Side-chain replacements in a minibinder against a ParA family protein

The target, a ParA family protein from Pseudomonadota: MADLIVQPTGASLDDLVPAIKVFNALVKEGVPRSKLVFALSRVGTEAEELDARAYISEAGYETLAGCLFEKPAYRKAMNSGLAVTETRYKGLNERADELIQALIDKIGEE

The starting minibinder, 72 residues long: HRFRRRSARRVRILIINNSSSRPVLLIDIPLNSPAPPEPIRRIMRAFFSSRKPSPDTAEELLEALKEERRRQ

This is the structural model for those sequences.
């Protein structure tokens, strides 16, 4: 059985509602909530990010720190053989690196 | 037999990837070393590429978890 289950999701309600339903179904089938975490992707703005984190928290789940914004810079980096943390934009790189670090920290708790 | 219980040195992570014909990506990561770059790169690509779950995603995920358990 997996030690950690990570669900990437966009930050809008169109993304969050079905994503939360997936985790709710897992919990109903006996998966402990402590094994379930979200990761934010395709985030539009910081305000949208904060709203999404609050929404997920109200649903009873944890979200990893950091996020991926909805920016073409990630695809350009990957098309050049680079990682999502290696775009031309320091701010995007910092938030992606924060997400990686949050994942690593969560793994260490397990 | 329980001698494999020491697998606490490795963490098995399931990543939901709704943009793939295989909606589940399983990655084993050793606890006592830095995460190798390639598994991290695969995870971040899944995060970047992932889309909204379909109505069937939870059932597919549960079935994948049950199948993985049977192979253990």
């Amino acid at each position: 059985m997996a030690d950690l289950i990570v669900q990437p999701t966009g930050a809008s309600l169109d993304d969050l509602v079905p994503a939360i339903k997936v985790f709710n179904a897992l919990v109903k089938e006996g998966v402990p909530r402590s094994k379930l975490v979200f990761a934010l992707s395709r985030v539009g703005t910081e305000a949208e990010e904060l709203d999404a984190r609050a929404y997920i928290s109200e649903a009873g789940y944890e979200t990893l720190a950091g996020c991926l914004f909805e920016k073409p810079a990630y695809r350009k980096a990957m098309n050049s053989g680079l990682a999502v943390t290696e775009t031309r934009y320091k701010g995007l790189n910092e938030r992606a690196d924060e997400l990686i670090q949050a994942l690593i920290d969560k793994i260490g708790e397990e | 037999h329980r001698f494999r219980r020491r697998s606490a040195r490795r963490v098995r992570i399931l990543i939901i990837n709704n943009s793939s014909s295989r909606p589940v990506l399983l990655i084993d990561i050793p606890l006592n070393s830095p995460a190798p770059p390639e598994p991290i790169r695969r995870i971040m690509r899944a995060f970047f590429s992932s889309r909204k779950p379909s109505p069937d995603t939870a059932e597919e995920l549960l079935e994948a978890l049950k199948e993985e358990r049977r192979r253990q």

The site centres on a target strand, whose Leu4 and Val6 pair through backbone hydrogen bonds with the binder's first strand. The binder's first helix covers a hydrophobic patch that includes target Leu99, Ile100 and Leu103, and its second helix lies along target Val22 and Leu26. All structures and binding effects here are computed predictions, and experiments might show otherwise.

The first candidate combines F47M and L61Y, for a predicted loss against the starting design. In the first helix, Met47 keeps phenylalanine's contacts with target Pro8, Ala39 and Leu99 but misses Val6. In the second, Tyr61 gives up leucine's contact with target Leu26 and finds no steady partner. Either replacement could be responsible.

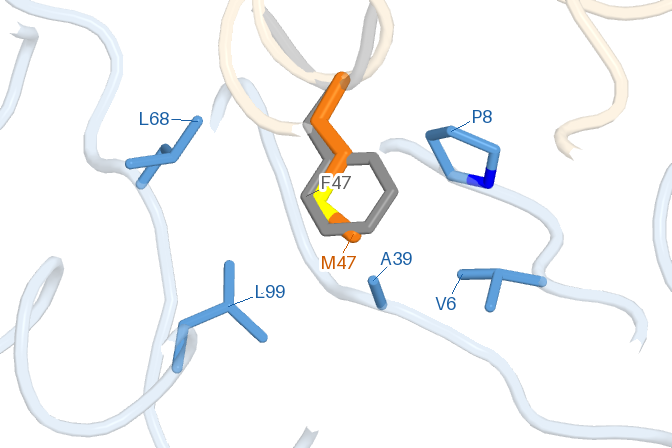
F47M, with the old side chain gray, the new one orange, and target Val6, Pro8, Ala39, Leu68 and Leu99 blue. Each close-up shows one of several predicted models, with close polar atoms joined by dashes; the description keeps to bonds found in a majority of the models.

R12N with E68A also gives a predicted loss. Asn12 preserves the strand pairing but lacks arginine's packing against target Ala2. Binder residue 68, late in the second helix, only grazes the target's N-terminus before and after, so the strand replacement seems the likelier cause, though it is not isolated.

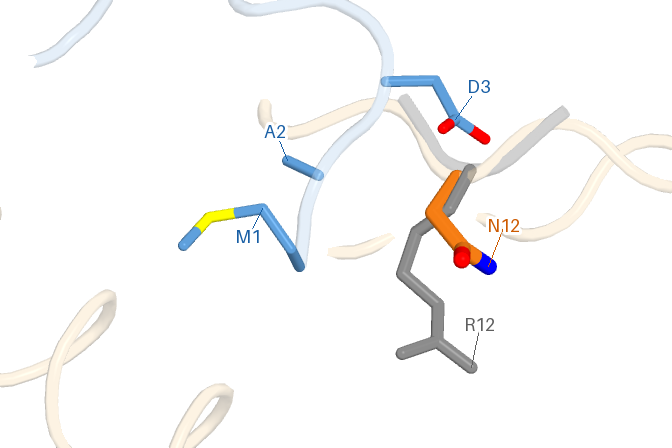
R12N beside target Met1, Ala2 and Asp3.

S20P and F47I together bring a predicted gain and form the new running best. Binder loop residue 20 has no lasting target contact in either form. Ile47 retains target Pro8, Ala39 and Leu99, loses Val6, and adds a backbone hydrogen bond to target Ser41, while binder Arg12 picks up target Met1. A branched side chain may suit this pocket, or proline may stiffen the loop; the pair leaves this open.

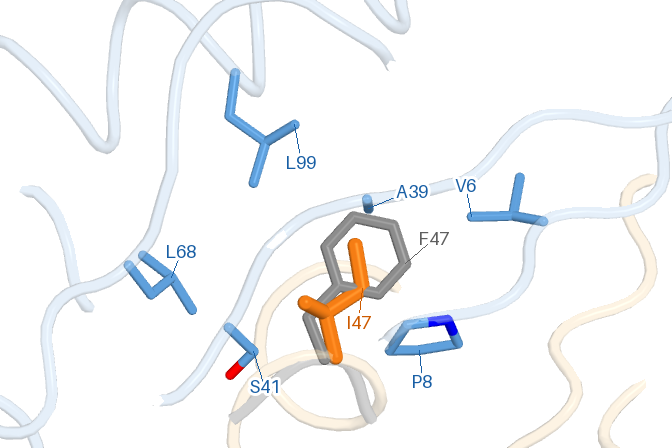
F47I among target Val6, Pro8, Ala39, Ser41 and Leu99.

Adding S50A and E68L yields a further predicted gain, and both carry forward. In the loop between the binder's helices, Ala50 stays against target Pro8 but drops serine's hydrogen bonds to target Arg42. Leu68 only brushes target Met1, to which glutamate was hydrogen-bonded, and the bond from Ile47 to target Ser41 disappears. These thinner contacts do not explain the gain.

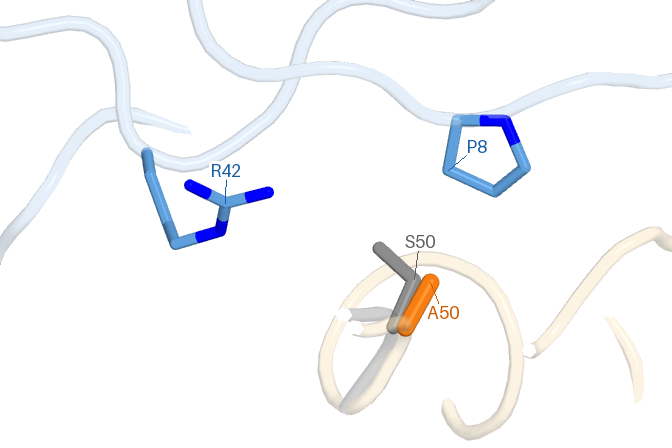
S50A near target Pro8 and Arg42.

With F48Y and L65D, predicted binding is about level, and the running best stands. Tyr48 keeps the first helix against target Leu68, Tyr74 and Met78, and its packing against target Arg75 becomes a hydrogen bond. In the second helix, Asp65 leaves target Ile5 for Met1 and the Ala2 backbone. The replacements may each be neutral or may offset each other.

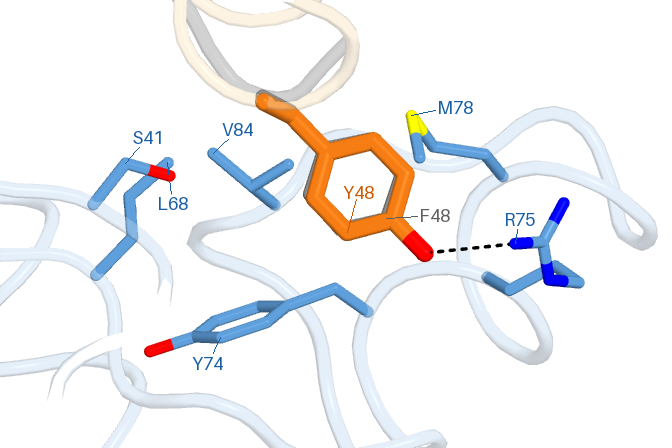
F48Y among target Leu68, Tyr74, Arg75 and Met78.

L68V alone makes no appreciable predicted difference, so the binder keeps Leu68. Valine rests more fully on target Met1 than leucine does, which suggests that this contact at the chain's end is worth little.

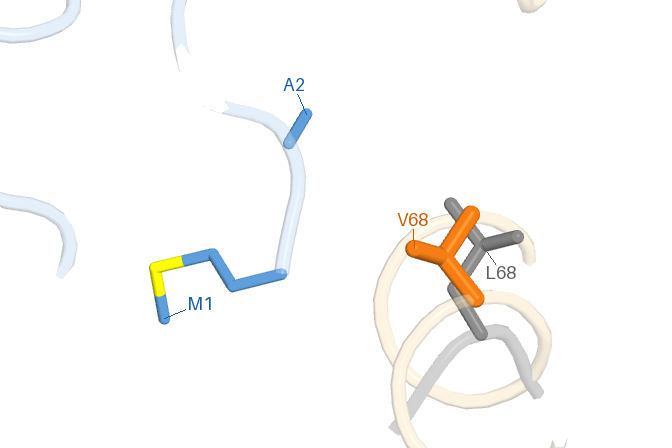
L68V beside target Met1 and Ala2.

Pairing I16F with M44L produces a predicted loss. On the binder's strand, Phe16 keeps target Ile5 and Gln7 and extends to Val22, Phe23 and Leu26, but neighbouring binder Ile15 loses target Val6. In the first helix, Leu44 exchanges target Leu99 for Thr85. The ring may displace the strand, or leucine may fit less well than flexible methionine.

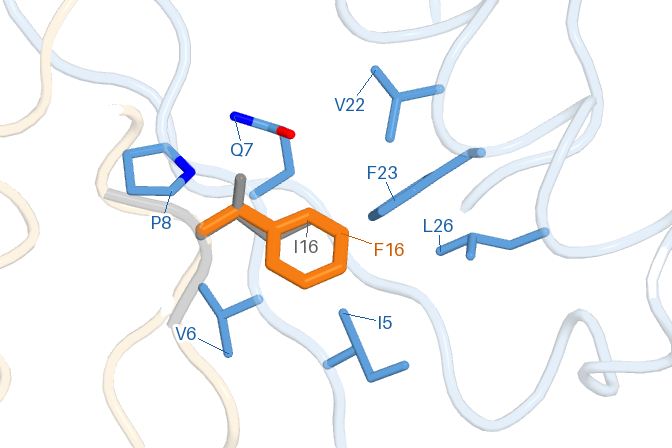
I16F with target Ile5, Gln7, Val22, Phe23 and Leu26.

A58V gives a predicted gain and joins the running best. Alanine in the second helix scarcely reaches target Val22 and Ala25, whereas valine sits against both. The added methyl groups probably fill a small hydrophobic gap between the binder and target helices.

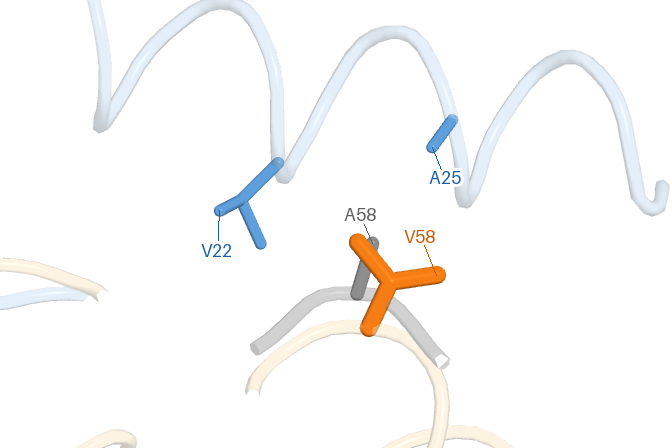
A58V facing target Val22 and Ala25.

For R12N with I16L, the result is a predicted loss. Asn12 forfeits arginine's salt bridge to target Asp3 and its contacts with Met1. Leu16 gains a backbone hydrogen bond to target Gln7 but loses Phe23, which isoleucine reaches in the running best. The strand pairing survives, pointing to lost side-chain contacts at one or both positions.

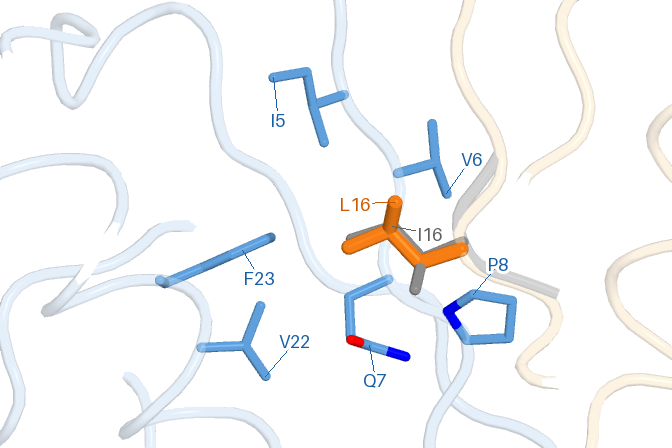
I16L with target Ile5, Val6, Gln7 and Phe23.

The replacement L65K leads to a predicted loss. Leucine lies against target Ile5, while lysine meets target Val31 instead, so hydrophobic cover for Ile5 seems useful. The earlier Asp65 also leaves Ile5 with no net predicted cost, but its new hydrogen bond or the accompanying F48Y may compensate.

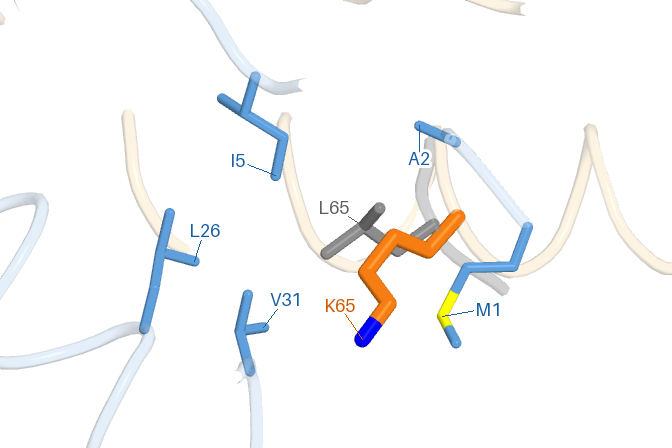
L65K near target Ile5, Leu26 and Val31.

I40L leaves predicted binding essentially unchanged and is not kept. This first-helix side chain shifts from target Ile100 to Ile104, apparently an even trade of hydrophobic contacts.

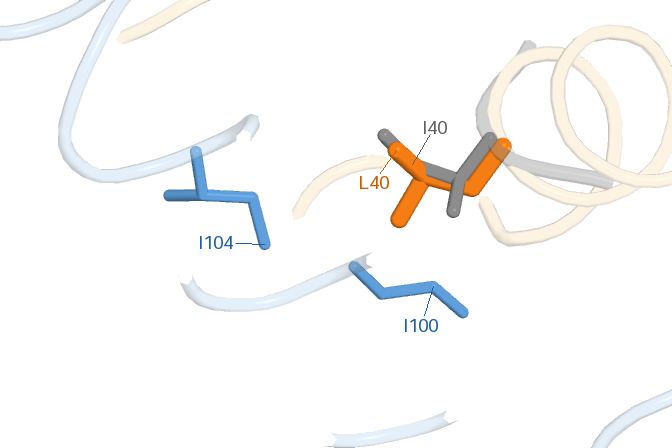
I40L beside target Ile100 and Ile104.

I15F causes a large predicted loss. Isoleucine on the binder's strand touches target Val6 and Pro8, but phenylalanine retains only Val6. The effects spread: despite some new packing nearby, binder Arg12 loses its salt bridge and binder Met44 loses target Leu99. The ring is probably too bulky to fit without rearranging the interface.

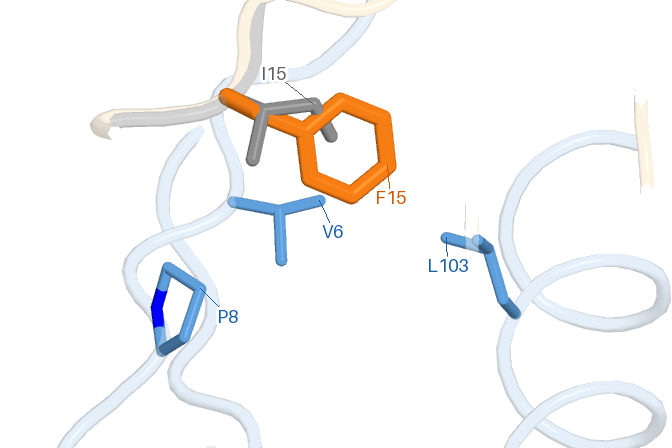
I15F among target Val6, Pro8 and Leu103.

The candidate carrying L31T shows neither predicted gain nor loss and is set aside. Both side chains in this binder loop merely skim target Ile107, consistent with a peripheral position.

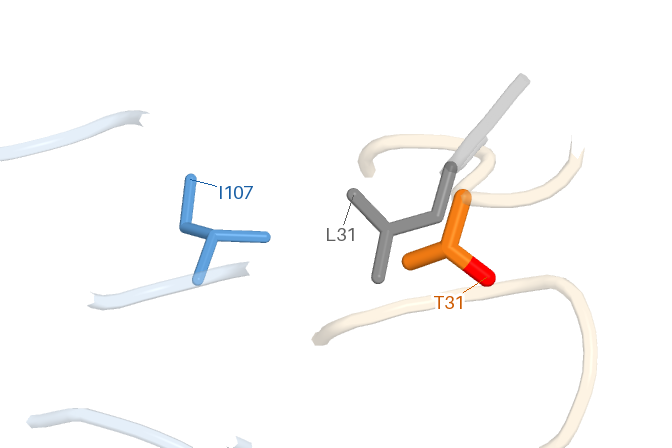
L31T near target Ile107.

L14R comes out as a predicted loss. Arginine keeps the strand pairing and target Ile5, gives up target Ala2, and forms a salt bridge with target Asp3. Meanwhile binder Arg12 shifts, gaining a hydrogen bond to the target backbone at Ala2 but losing others at Met1 and Asp3. A second arginine may compete for a spot that is already served.

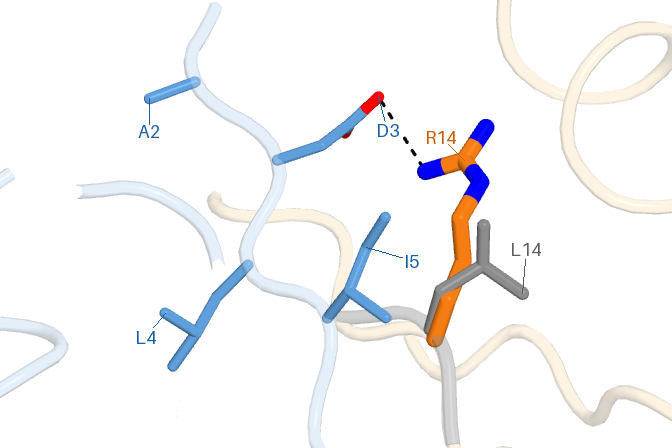
L14R along target Ala2, Asp3, Leu4 and Ile5.

After R9Y, predicted binding is much the same, and arginine stays. Tyrosine loses this binder loop's hydrogen bond to the backbone of target Glu110 and settles on nothing else, so that bond appears dispensable.

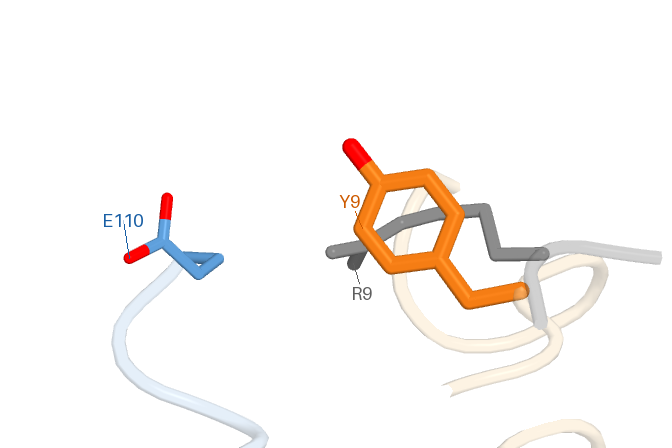
R9Y near target Glu110.

Together, L26I and D28K are predicted to be neutral and are not adopted. Both positions lie on the binder's second strand, without sustained target contact before or after.

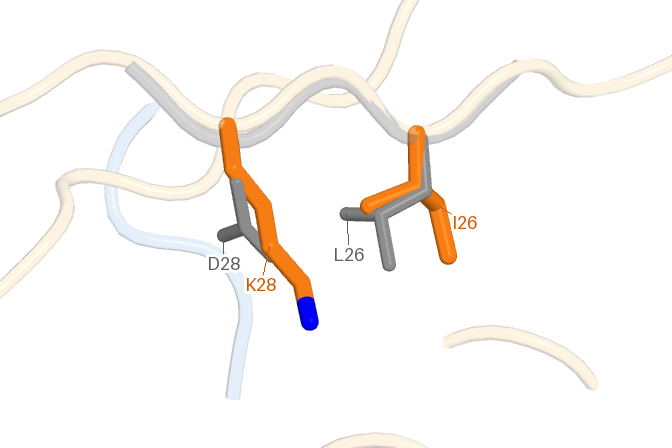
L26I and D28K, with no target residue close enough to draw.

I13T results in a predicted loss. Isoleucine reaches from the binder's first strand to Ile107 on a target helix, whereas threonine touches target Leu4 instead. The smaller, polar side chain is likely a poorer match for this hydrophobic surface.

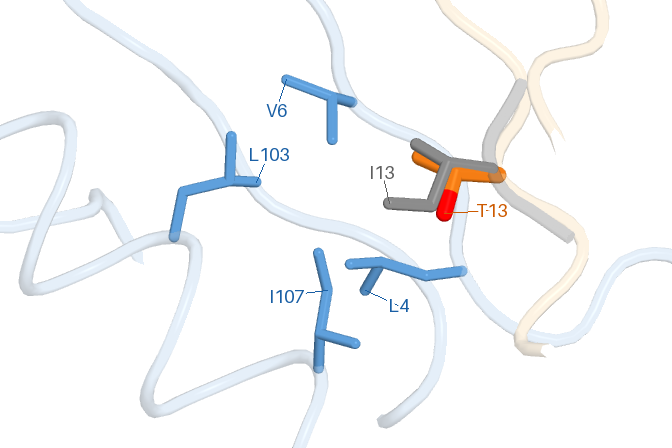
I13T among target Leu4, Val6, Leu103 and Ile107.

The best design overall carries S20P, F47I, S50A, A58V and E68L. It shows a large predicted gain over the start, and its interface is modelled with confidence.

Its sequence: HRFRRRSARRVRILIINNSPSRPVLLIDIPLNSPAPPEPIRRIMRAIFSARKPSPDTVEELLEALKELRRRQ

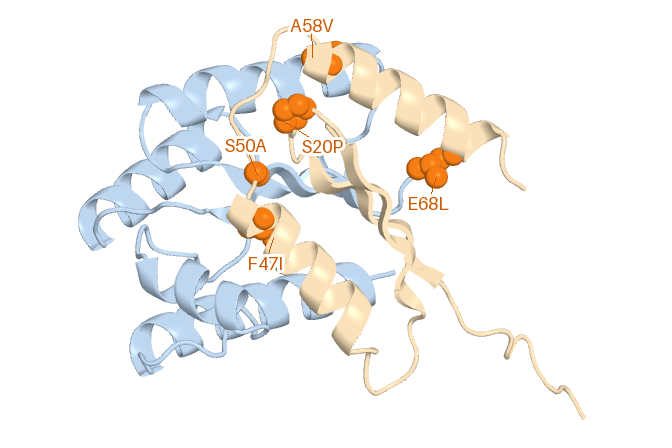
The whole final complex, with the target pale blue, the binder pale orange, and side chains that differ from the start as orange spheres.

Against this target, the predictions favor a binder strand paired with target Asp3 through Val6 and flanked by closely fitted hydrophobic side chains. On that strand they favor isoleucine at 13 and 15 and leucine at 14, each supported by a single replacement. Binder Arg12, facing target Asp3, and Ile16, facing target Phe23, also look worth keeping, although that evidence comes from paired replacements.

In the binder's first helix, the favored design has an aliphatic residue at 40, Met44 and Ile47 against target Leu99, and an aromatic ring at 48 beside target Tyr74 and Met78. In the second, it has Val58 against target Val22 and Ala25, the only predicted gain traced to one replacement, with Leu61 and Leu65 covering target Leu26 and Ile5. Binder positions 9, 26, 28 and 31 tolerate the changes tried, and 68 accepts leucine or valine. The predictions argue against threonine at 13, arginine at 14, lysine at 65 and, most strongly, a bulky ring at 15.